# Mutating an antibody Fv against a DUF4351 protein

The target is a DUF4351 domain-containing protein from *Candidatus* Scybalocola faecigallinarum, possibly just one domain of it.

Target sequence: MLLELMLKDERQEGLLAGRREDIFQLLEMCGEIPEDIRSKINAQTDENVLKKWHIAAAKASSVDEFRDHMQ

Starting Fv: VH: QVQLVQSGAEVKKPGASVKVSCETSGYSSDIYIISWVRQAPGHGLEWMGWIFLEIGISNYAQKLQGRVTMTTDTSTSTAYMELRSLRSDDTAVYYCARMPNYPTDDDYWGQGTLVTVSS VL: DIQMTQSPSSVSASVGDRVTITCRASQGIGKQLAWFQHKPGKAPKLLIYATKNLKSGVPSRFSGSGSGTDFTLTISSLQPEDFATYYCQQRYNKRFTFGQGTRLEIK

The site spans two largely helical stretches, E21 to G31 and H54 to S61. Target residues have no prefix, while H: and L: mark the antibody's heavy and light chains, each numbered sequentially. All structures and outcomes here are computed predictions, not assay results.

At the start, H:I31 in CDR-H1 rests on H54. In CDR-H2, H:F52 lies against L26 and A58, H:I55 against I55, and H:I57 against K59. H:N101 in CDR-H3 meets Q25, and L:Q32 in CDR-L1 hydrogen-bonds to the E28 backbone. In CDR-L3, L:K94 and L:F96 contact M29, and the lysine also hydrogen-bonds to the backbone of A57, A58 and A60.

## H:D30Q/H:I33V

Here H:D30Q/H:I33V lowers predicted binding, so the starting Fv remains the running best. In CDR-H1, H:D30 originally only grazes R19, and H:I33 has no stable contact. The mutant cannot be placed reliably on the target, leaving the loss unexplained.

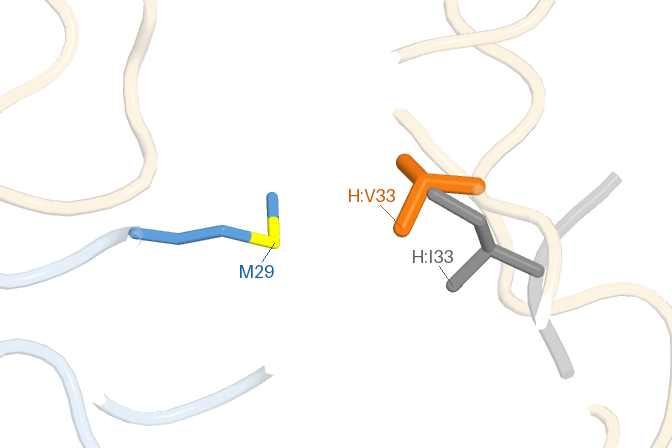
H:I33V near M29, with the old side chain in gray, the new one in orange and the target in blue. Only one of the repeated predictions is pictured each time, with dashes for its possible hydrogen bonds; a bond that most other predictions lack is treated as absent in the text.

## H:Y102S

Judged against the running best, H:Y102S confers essentially no change in predicted binding. The CDR-H3 tyrosine skims E21, Q25 and E28, while serine makes no lasting contact. In this background, the ring appears to contribute little.

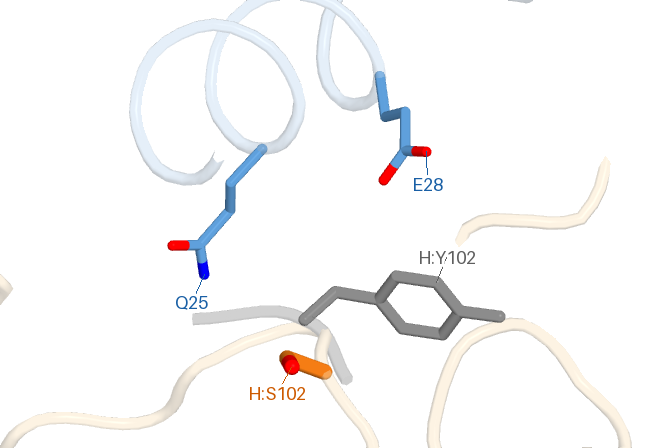
H:Y102S with target Q25 and E28.

## H:F52H/L:Q32N/L:R91Y

Binding is modelled for H:F52H/L:Q32N/L:R91Y, which helps and becomes the running best. H:H52 keeps the packing on L26, gives up A58 and adds hydrogen bonds to D22 and H54. Nearby, H:I55 gains contact with H54. The shorter L:N32 still bonds to the E28 backbone, and L:Y91, like the arginine, only brushes M29.

Histidine offers a flat ring with polar nitrogens, which plausibly suits a patch where leucine sits beside polar residues. However, the gain belongs to the three mutations together.

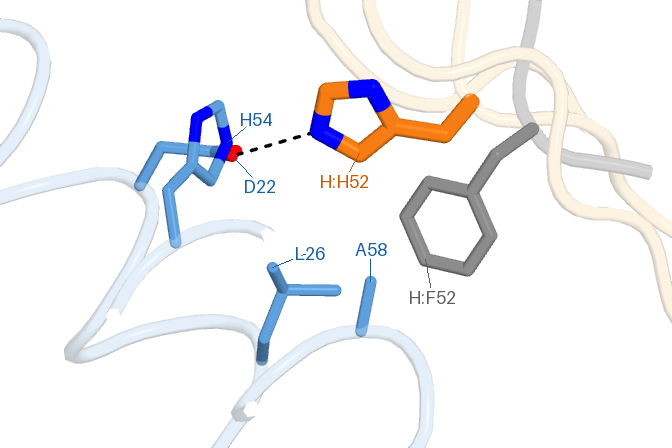
H:F52H among target D22, L26, H54 and A58.

## H:H52L/H:I55H/H:N101S

Here H:H52L/H:I55H/H:N101S sharply lowers predicted binding and is dropped. With no dependable pose, any explanation is an inference. Leucine cannot make the hydrogen bonds of H:H52, histidine brings polarity where H:I55 lies on H54 and I55, and serine has less reach toward Q25.

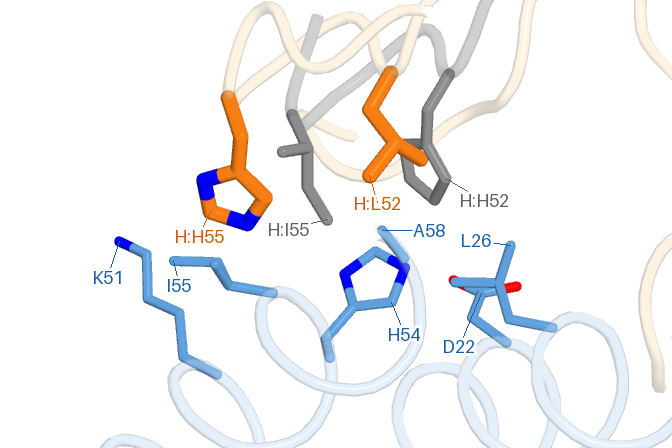
H:I55H and H:H52L near target D22, L26, H54 and I55.

## H:I57S/H:Y102L/L:Y92F

Against the running best, H:I57S/H:Y102L/L:Y92F confers diminished predicted binding and is not kept. H:S57 loses the packing on K59 and merely grazes A58. H:Y102 rests on Q25 in this background, but leucine hardly reaches it. L:F92 extends its contact from C30 to G31, while a salt bridge between H:E54 and R19 disappears. The heavy-chain losses may outweigh that added contact.

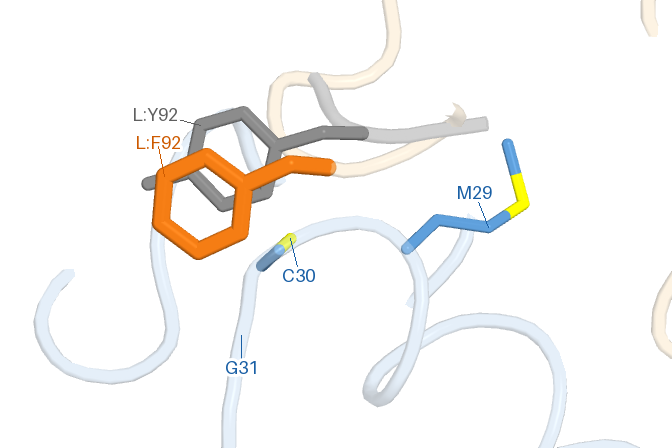
L:Y92F beside target M29, C30 and G31.

## H:Y102V

Binding is computed for H:Y102V, which hurts it, so tyrosine stays. The short, branched valine gives up Q25 and only skims E28. Serine's neutral result comes from a background where the ring is scarcely engaged, so the cost of replacing it may depend on the surrounding residues.

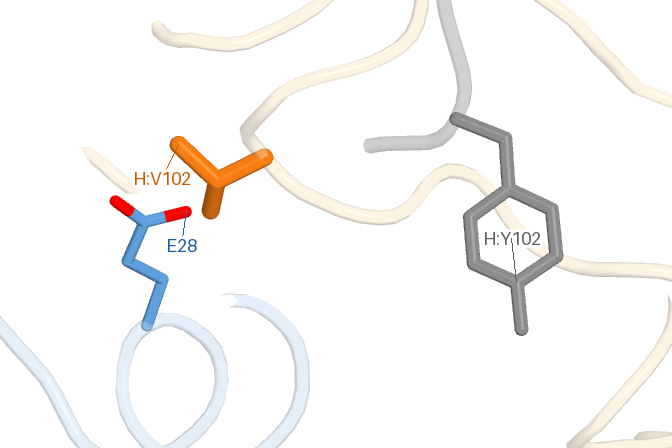
H:Y102V near target E28, with the old binder laid onto the new pose.

## H:M99Y/L:Y92F/L:N93R

Here H:M99Y/L:Y92F/L:N93R lowers modelled binding and is set aside. Neither residue at H:99 holds a target contact. L:R93 preserves the backbone-to-backbone hydrogen bond with M29 and adds packing on S61, but L:F92 loosens its hold on C30. The salt bridge from H:E54 to R19 is lost again. Both designs containing L:Y92F fare worse, though neither isolates it.

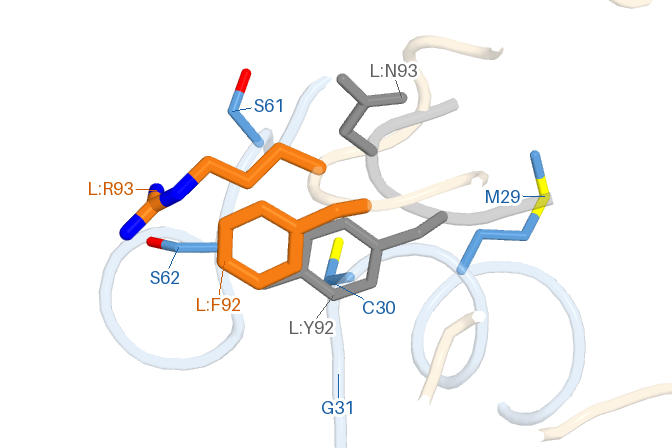
L:N93R and L:Y92F with target M29, C30, G31 and S61.

## H:I33V/L:Y92H/L:F96L

Judged against the running best, H:I33V/L:Y92H/L:F96L confers greatly diminished predicted binding and is discarded. Beforehand, L:Y92 covers C30, L:F96 presses on M29, and H:I33 lightly touches L26 and M29. Each replacement is smaller and could leave this nonpolar patch poorly covered, but the mutant's pose is too uncertain to confirm that.

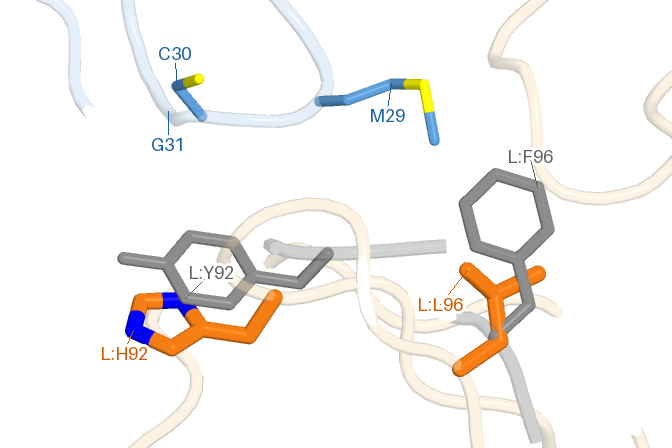
L:Y92H and L:F96L around target M29, C30 and G31.

## L:N32F/L:Y91L

Binding is modelled for L:N32F/L:Y91L, which hurts it severely, and the running best stands. No trustworthy pose emerges. Phenylalanine lacks the amide with which L:N32 can bond to the E28 backbone, a plausible cause. Replacing L:Y91 may also matter, despite its faint contact with M29.

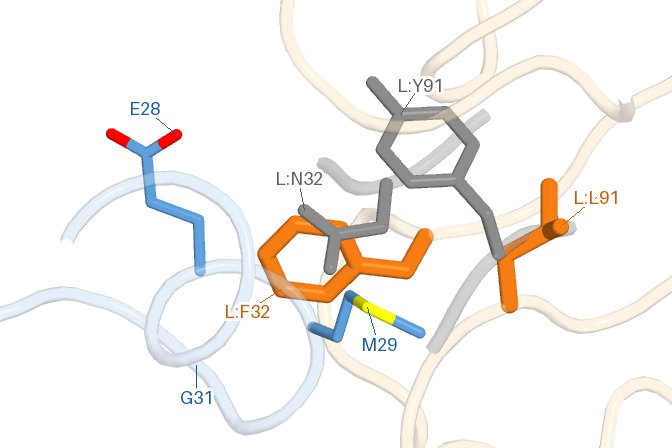
L:N32F and L:Y91L near target E28, M29 and G31.

## L:R95K

Here L:R95K raises predicted binding and is carried forward. The CDR-L3 position stays positively charged, and neither side chain steadily touches the target. Elsewhere, H:Y102 loses its packing on Q25, and L:N93 its backbone bond with M29. The contacts do not explain this gain.

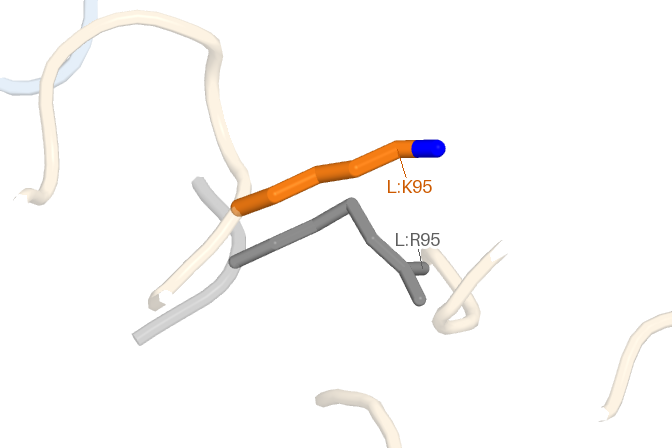
L:R95K, with no target residue close enough to draw.

## H:L53I/H:N101H

Compared with the running best, H:L53I/H:N101H leaves predicted binding about the same and is not adopted. Position H:53 has no stable contact either way. H:N101 both packs against and hydrogen-bonds to Q25, whereas histidine only brushes it, suggesting that this bond is dispensable.

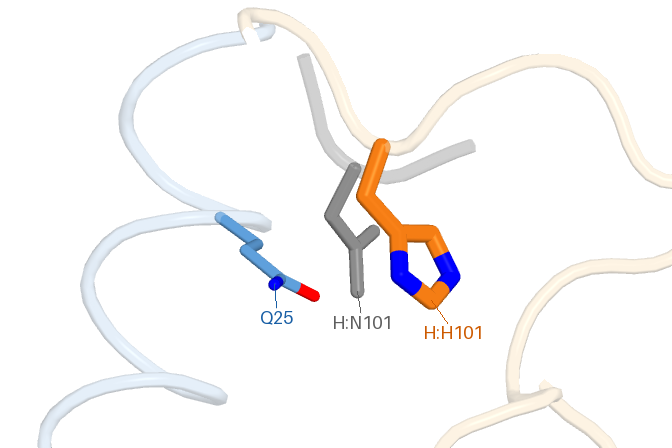
H:N101H beside target Q25.

## H:H52N/H:Y102W

Binding is computed for H:H52N/H:Y102W, which hurts it greatly, and both mutations are dropped. By now H:H52 lies on L26 without its earlier hydrogen bonds, and asparagine barely reaches L26 or H54. H:W102 skims E28 just as tyrosine does. Lost ring packing at H:52 is a reasonable suspect, although the bulky tryptophan cannot be cleared.

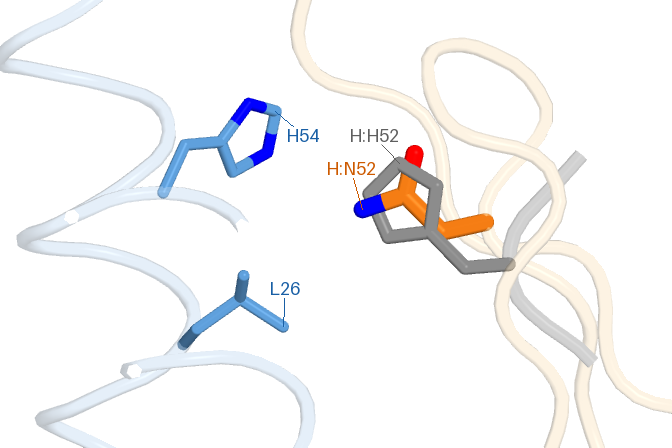
H:H52N with target L26 and H54.

## H:N101L

Here H:N101L lowers predicted binding, so asparagine stays. Leucine loses the hydrogen bond to Q25 but spreads across Q25, E28 and M29. H:Y102 also regains Q25, and L:K94 bonds to the A58 backbone, so added contacts do not guarantee improvement. Since histidine appears tolerated without the Q25 bond, the cost may come from putting a nonpolar group against polar Q25 and charged E28.

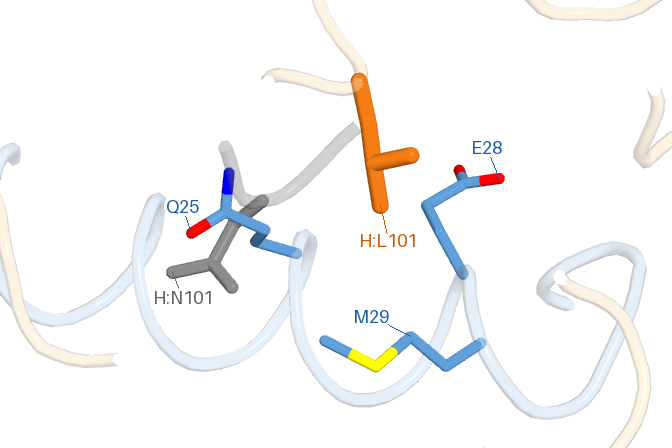
H:N101L with target Q25, E28 and M29, the old binder laid onto the new pose.

## H:I31L/H:Y102A/L:K94S

Judged against the running best, H:I31L/H:Y102A/L:K94S confers much weaker predicted binding and is rejected, with no reliable pose. H:I31 and H:Y102 have little or no contact at this stage. L:K94, by contrast, lies along L26, M29 and C30, pairs its backbone with that of M29, and hydrogen-bonds to the backbone of A57 and A60.

Lysine combines a long hydrocarbon stem with a charged tip suited to the free carbonyls at a helix end. Serine has neither, making it the likeliest cause, though it is not tested alone.

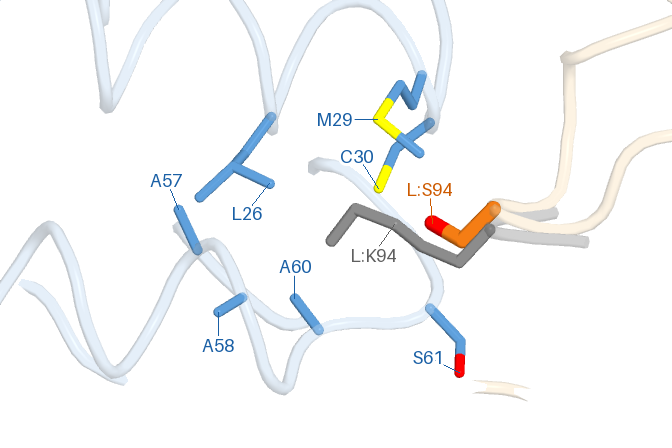
L:K94S among target L26, M29, C30, A57 and A60.

## H:I31A/H:I57N

Binding is modelled for H:I31A/H:I57N, which helps and gives a new running best. H:A31 settles against D22, where isoleucine has no steady contact, perhaps because a small side chain allows a closer approach. H:N57 gives up I55, keeps A58 and K59, and adds a hydrogen bond to the A58 backbone. Either mutation could supply the gain.

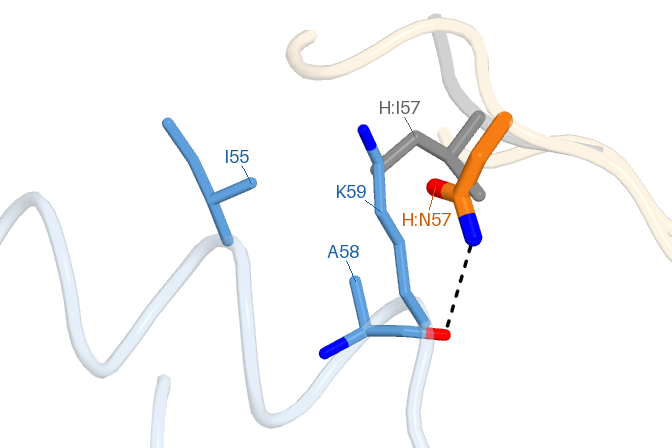
H:I57N beside target I55, A58 and K59.

## H:D30T/H:I55L/H:N57I

Here H:D30T/H:I55L/H:N57I raises predicted binding, and all three are kept. Restoring H:I57 trades the backbone bond for renewed packing on I55, so asparagine is not required there. H:L55 covers H54 and I55 as isoleucine does, and H:30 remains without steady contact. A better leucine fit or less negative charge near an acidic helix might contribute, but neither is isolated.

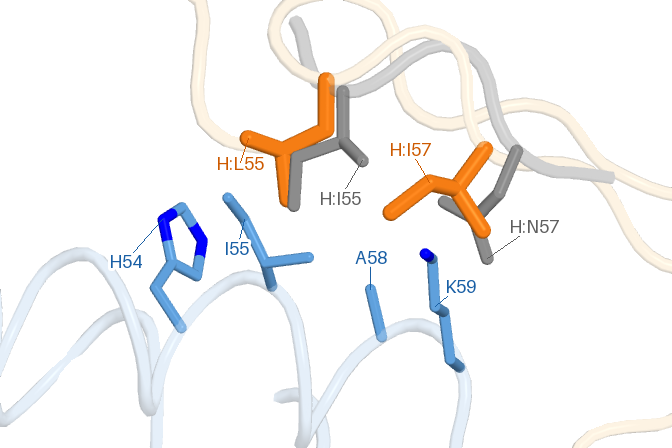
H:N57I and H:I55L against target H54, I55, A58 and K59.

## H:I33L/H:Y102N

Against the running best, H:I33L/H:Y102N confers no appreciable change in predicted binding and is not retained. H:L33 adds L26 to the existing M29 contact, while H:W50 loses M29. H:N102 gives up the tyrosine's packing on E28 and only grazes Q25. The gains and losses may cancel.

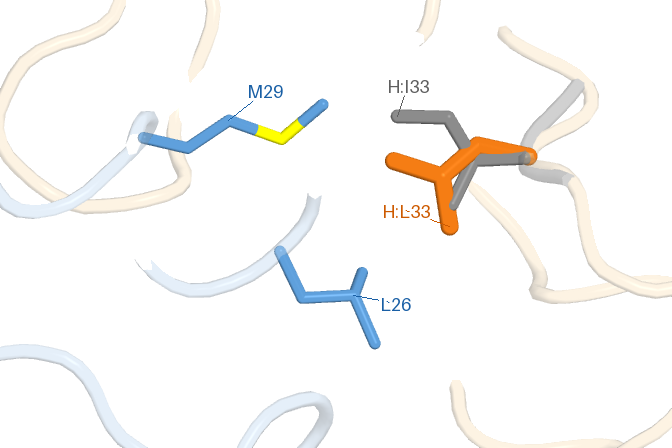
H:I33L with target L26 and M29.

## L:Y92R/L:K94R/L:F96Y

Binding is computed for L:Y92R/L:K94R/L:F96Y, which hurts it, leaving the running best unchanged. L:R92 keeps G31 but loses C30. L:R94 retains C30 and the backbone bond with M29, yet shifts its packing from L26, M29 and S61 to K59 and A60, bonding to the backbone of A58, K59 and A60.

L:Y96 still contacts M29, but H:W50 no longer does. New hydrogen bonds from H:H52 to H54 and from H:N101 to the Q25 backbone apparently cannot offset the thinner nonpolar packing.

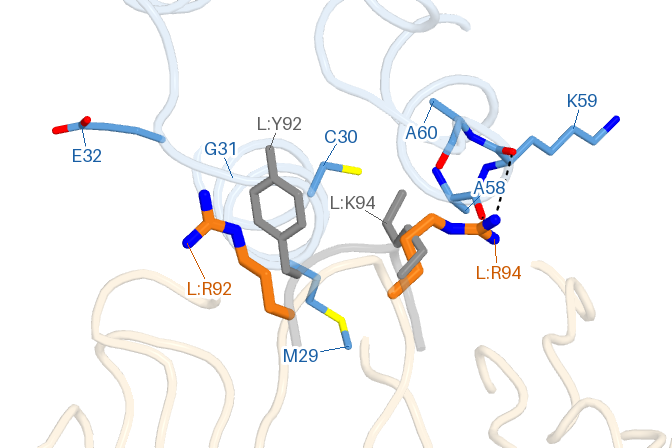
L:K94R and L:Y92R near target M29, C30, G31, A58, K59 and A60.

## The best design

The best design comes from the H:D30T/H:I55L/H:N57I step. Relative to the start, it carries H:D30T/H:I31A/H:F52H/H:I55L and L:Q32N/L:R91Y/L:R95K. Its predicted binding is far better, and its interface is modelled with confidence.

Final Fv: VH: QVQLVQSGAEVKKPGASVKVSCETSGYSSTAYIISWVRQAPGHGLEWMGWIHLELGISNYAQKLQGRVTMTTDTSTSTAYMELRSLRSDDTAVYYCARMPNYPTDDDYWGQGTLVTVSS VL: DIQMTQSPSSVSASVGDRVTITCRASQGIGKNLAWFQHKPGKAPKLLIYATKNLKSGVPSRFSGSGSGTDFTLTISSLQPEDFATYYCQQYYNKKFTFGQGTRLEIK

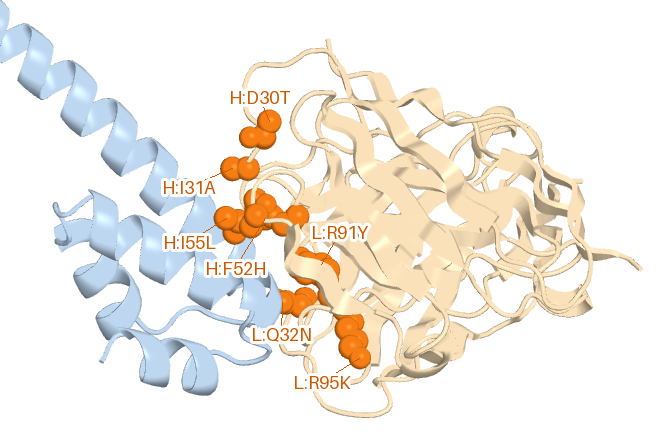
The whole final complex, with the target in pale blue, the binder in pale orange and the mutated side chains as orange spheres.

## What this target wants from a binder

The predictions favor close nonpolar packing around L26, M29 and C30. H:I33, H:W50, L:K94 and L:F96 surround M29, the histidine ring at H:52 covers L26, and tyrosine at L:92 covers C30 and G31. Aliphatic side chains at H:55 and H:57 suit the helix from H54 to K59, although asparagine also appears acceptable at H:57.

Among polar contacts, they favor lysine at L:94 for the backbone of A57 and A60, an amide at L:32 for the E28 backbone, and a polar residue at H:101 beside Q25. A small residue at H:31 fits against D22. Lysine is preferred to arginine at L:95 for reasons the contacts do not reveal.

The predictions argue against leucine at H:101 and valine at H:102, though serine and asparagine at H:102 are tolerated in some backgrounds. With less certainty, because these mutations come in groups, they also disfavor replacing L:K94, removing the ring at H:52, putting an aromatic residue at L:32, and shrinking the side chains around M29 and C30.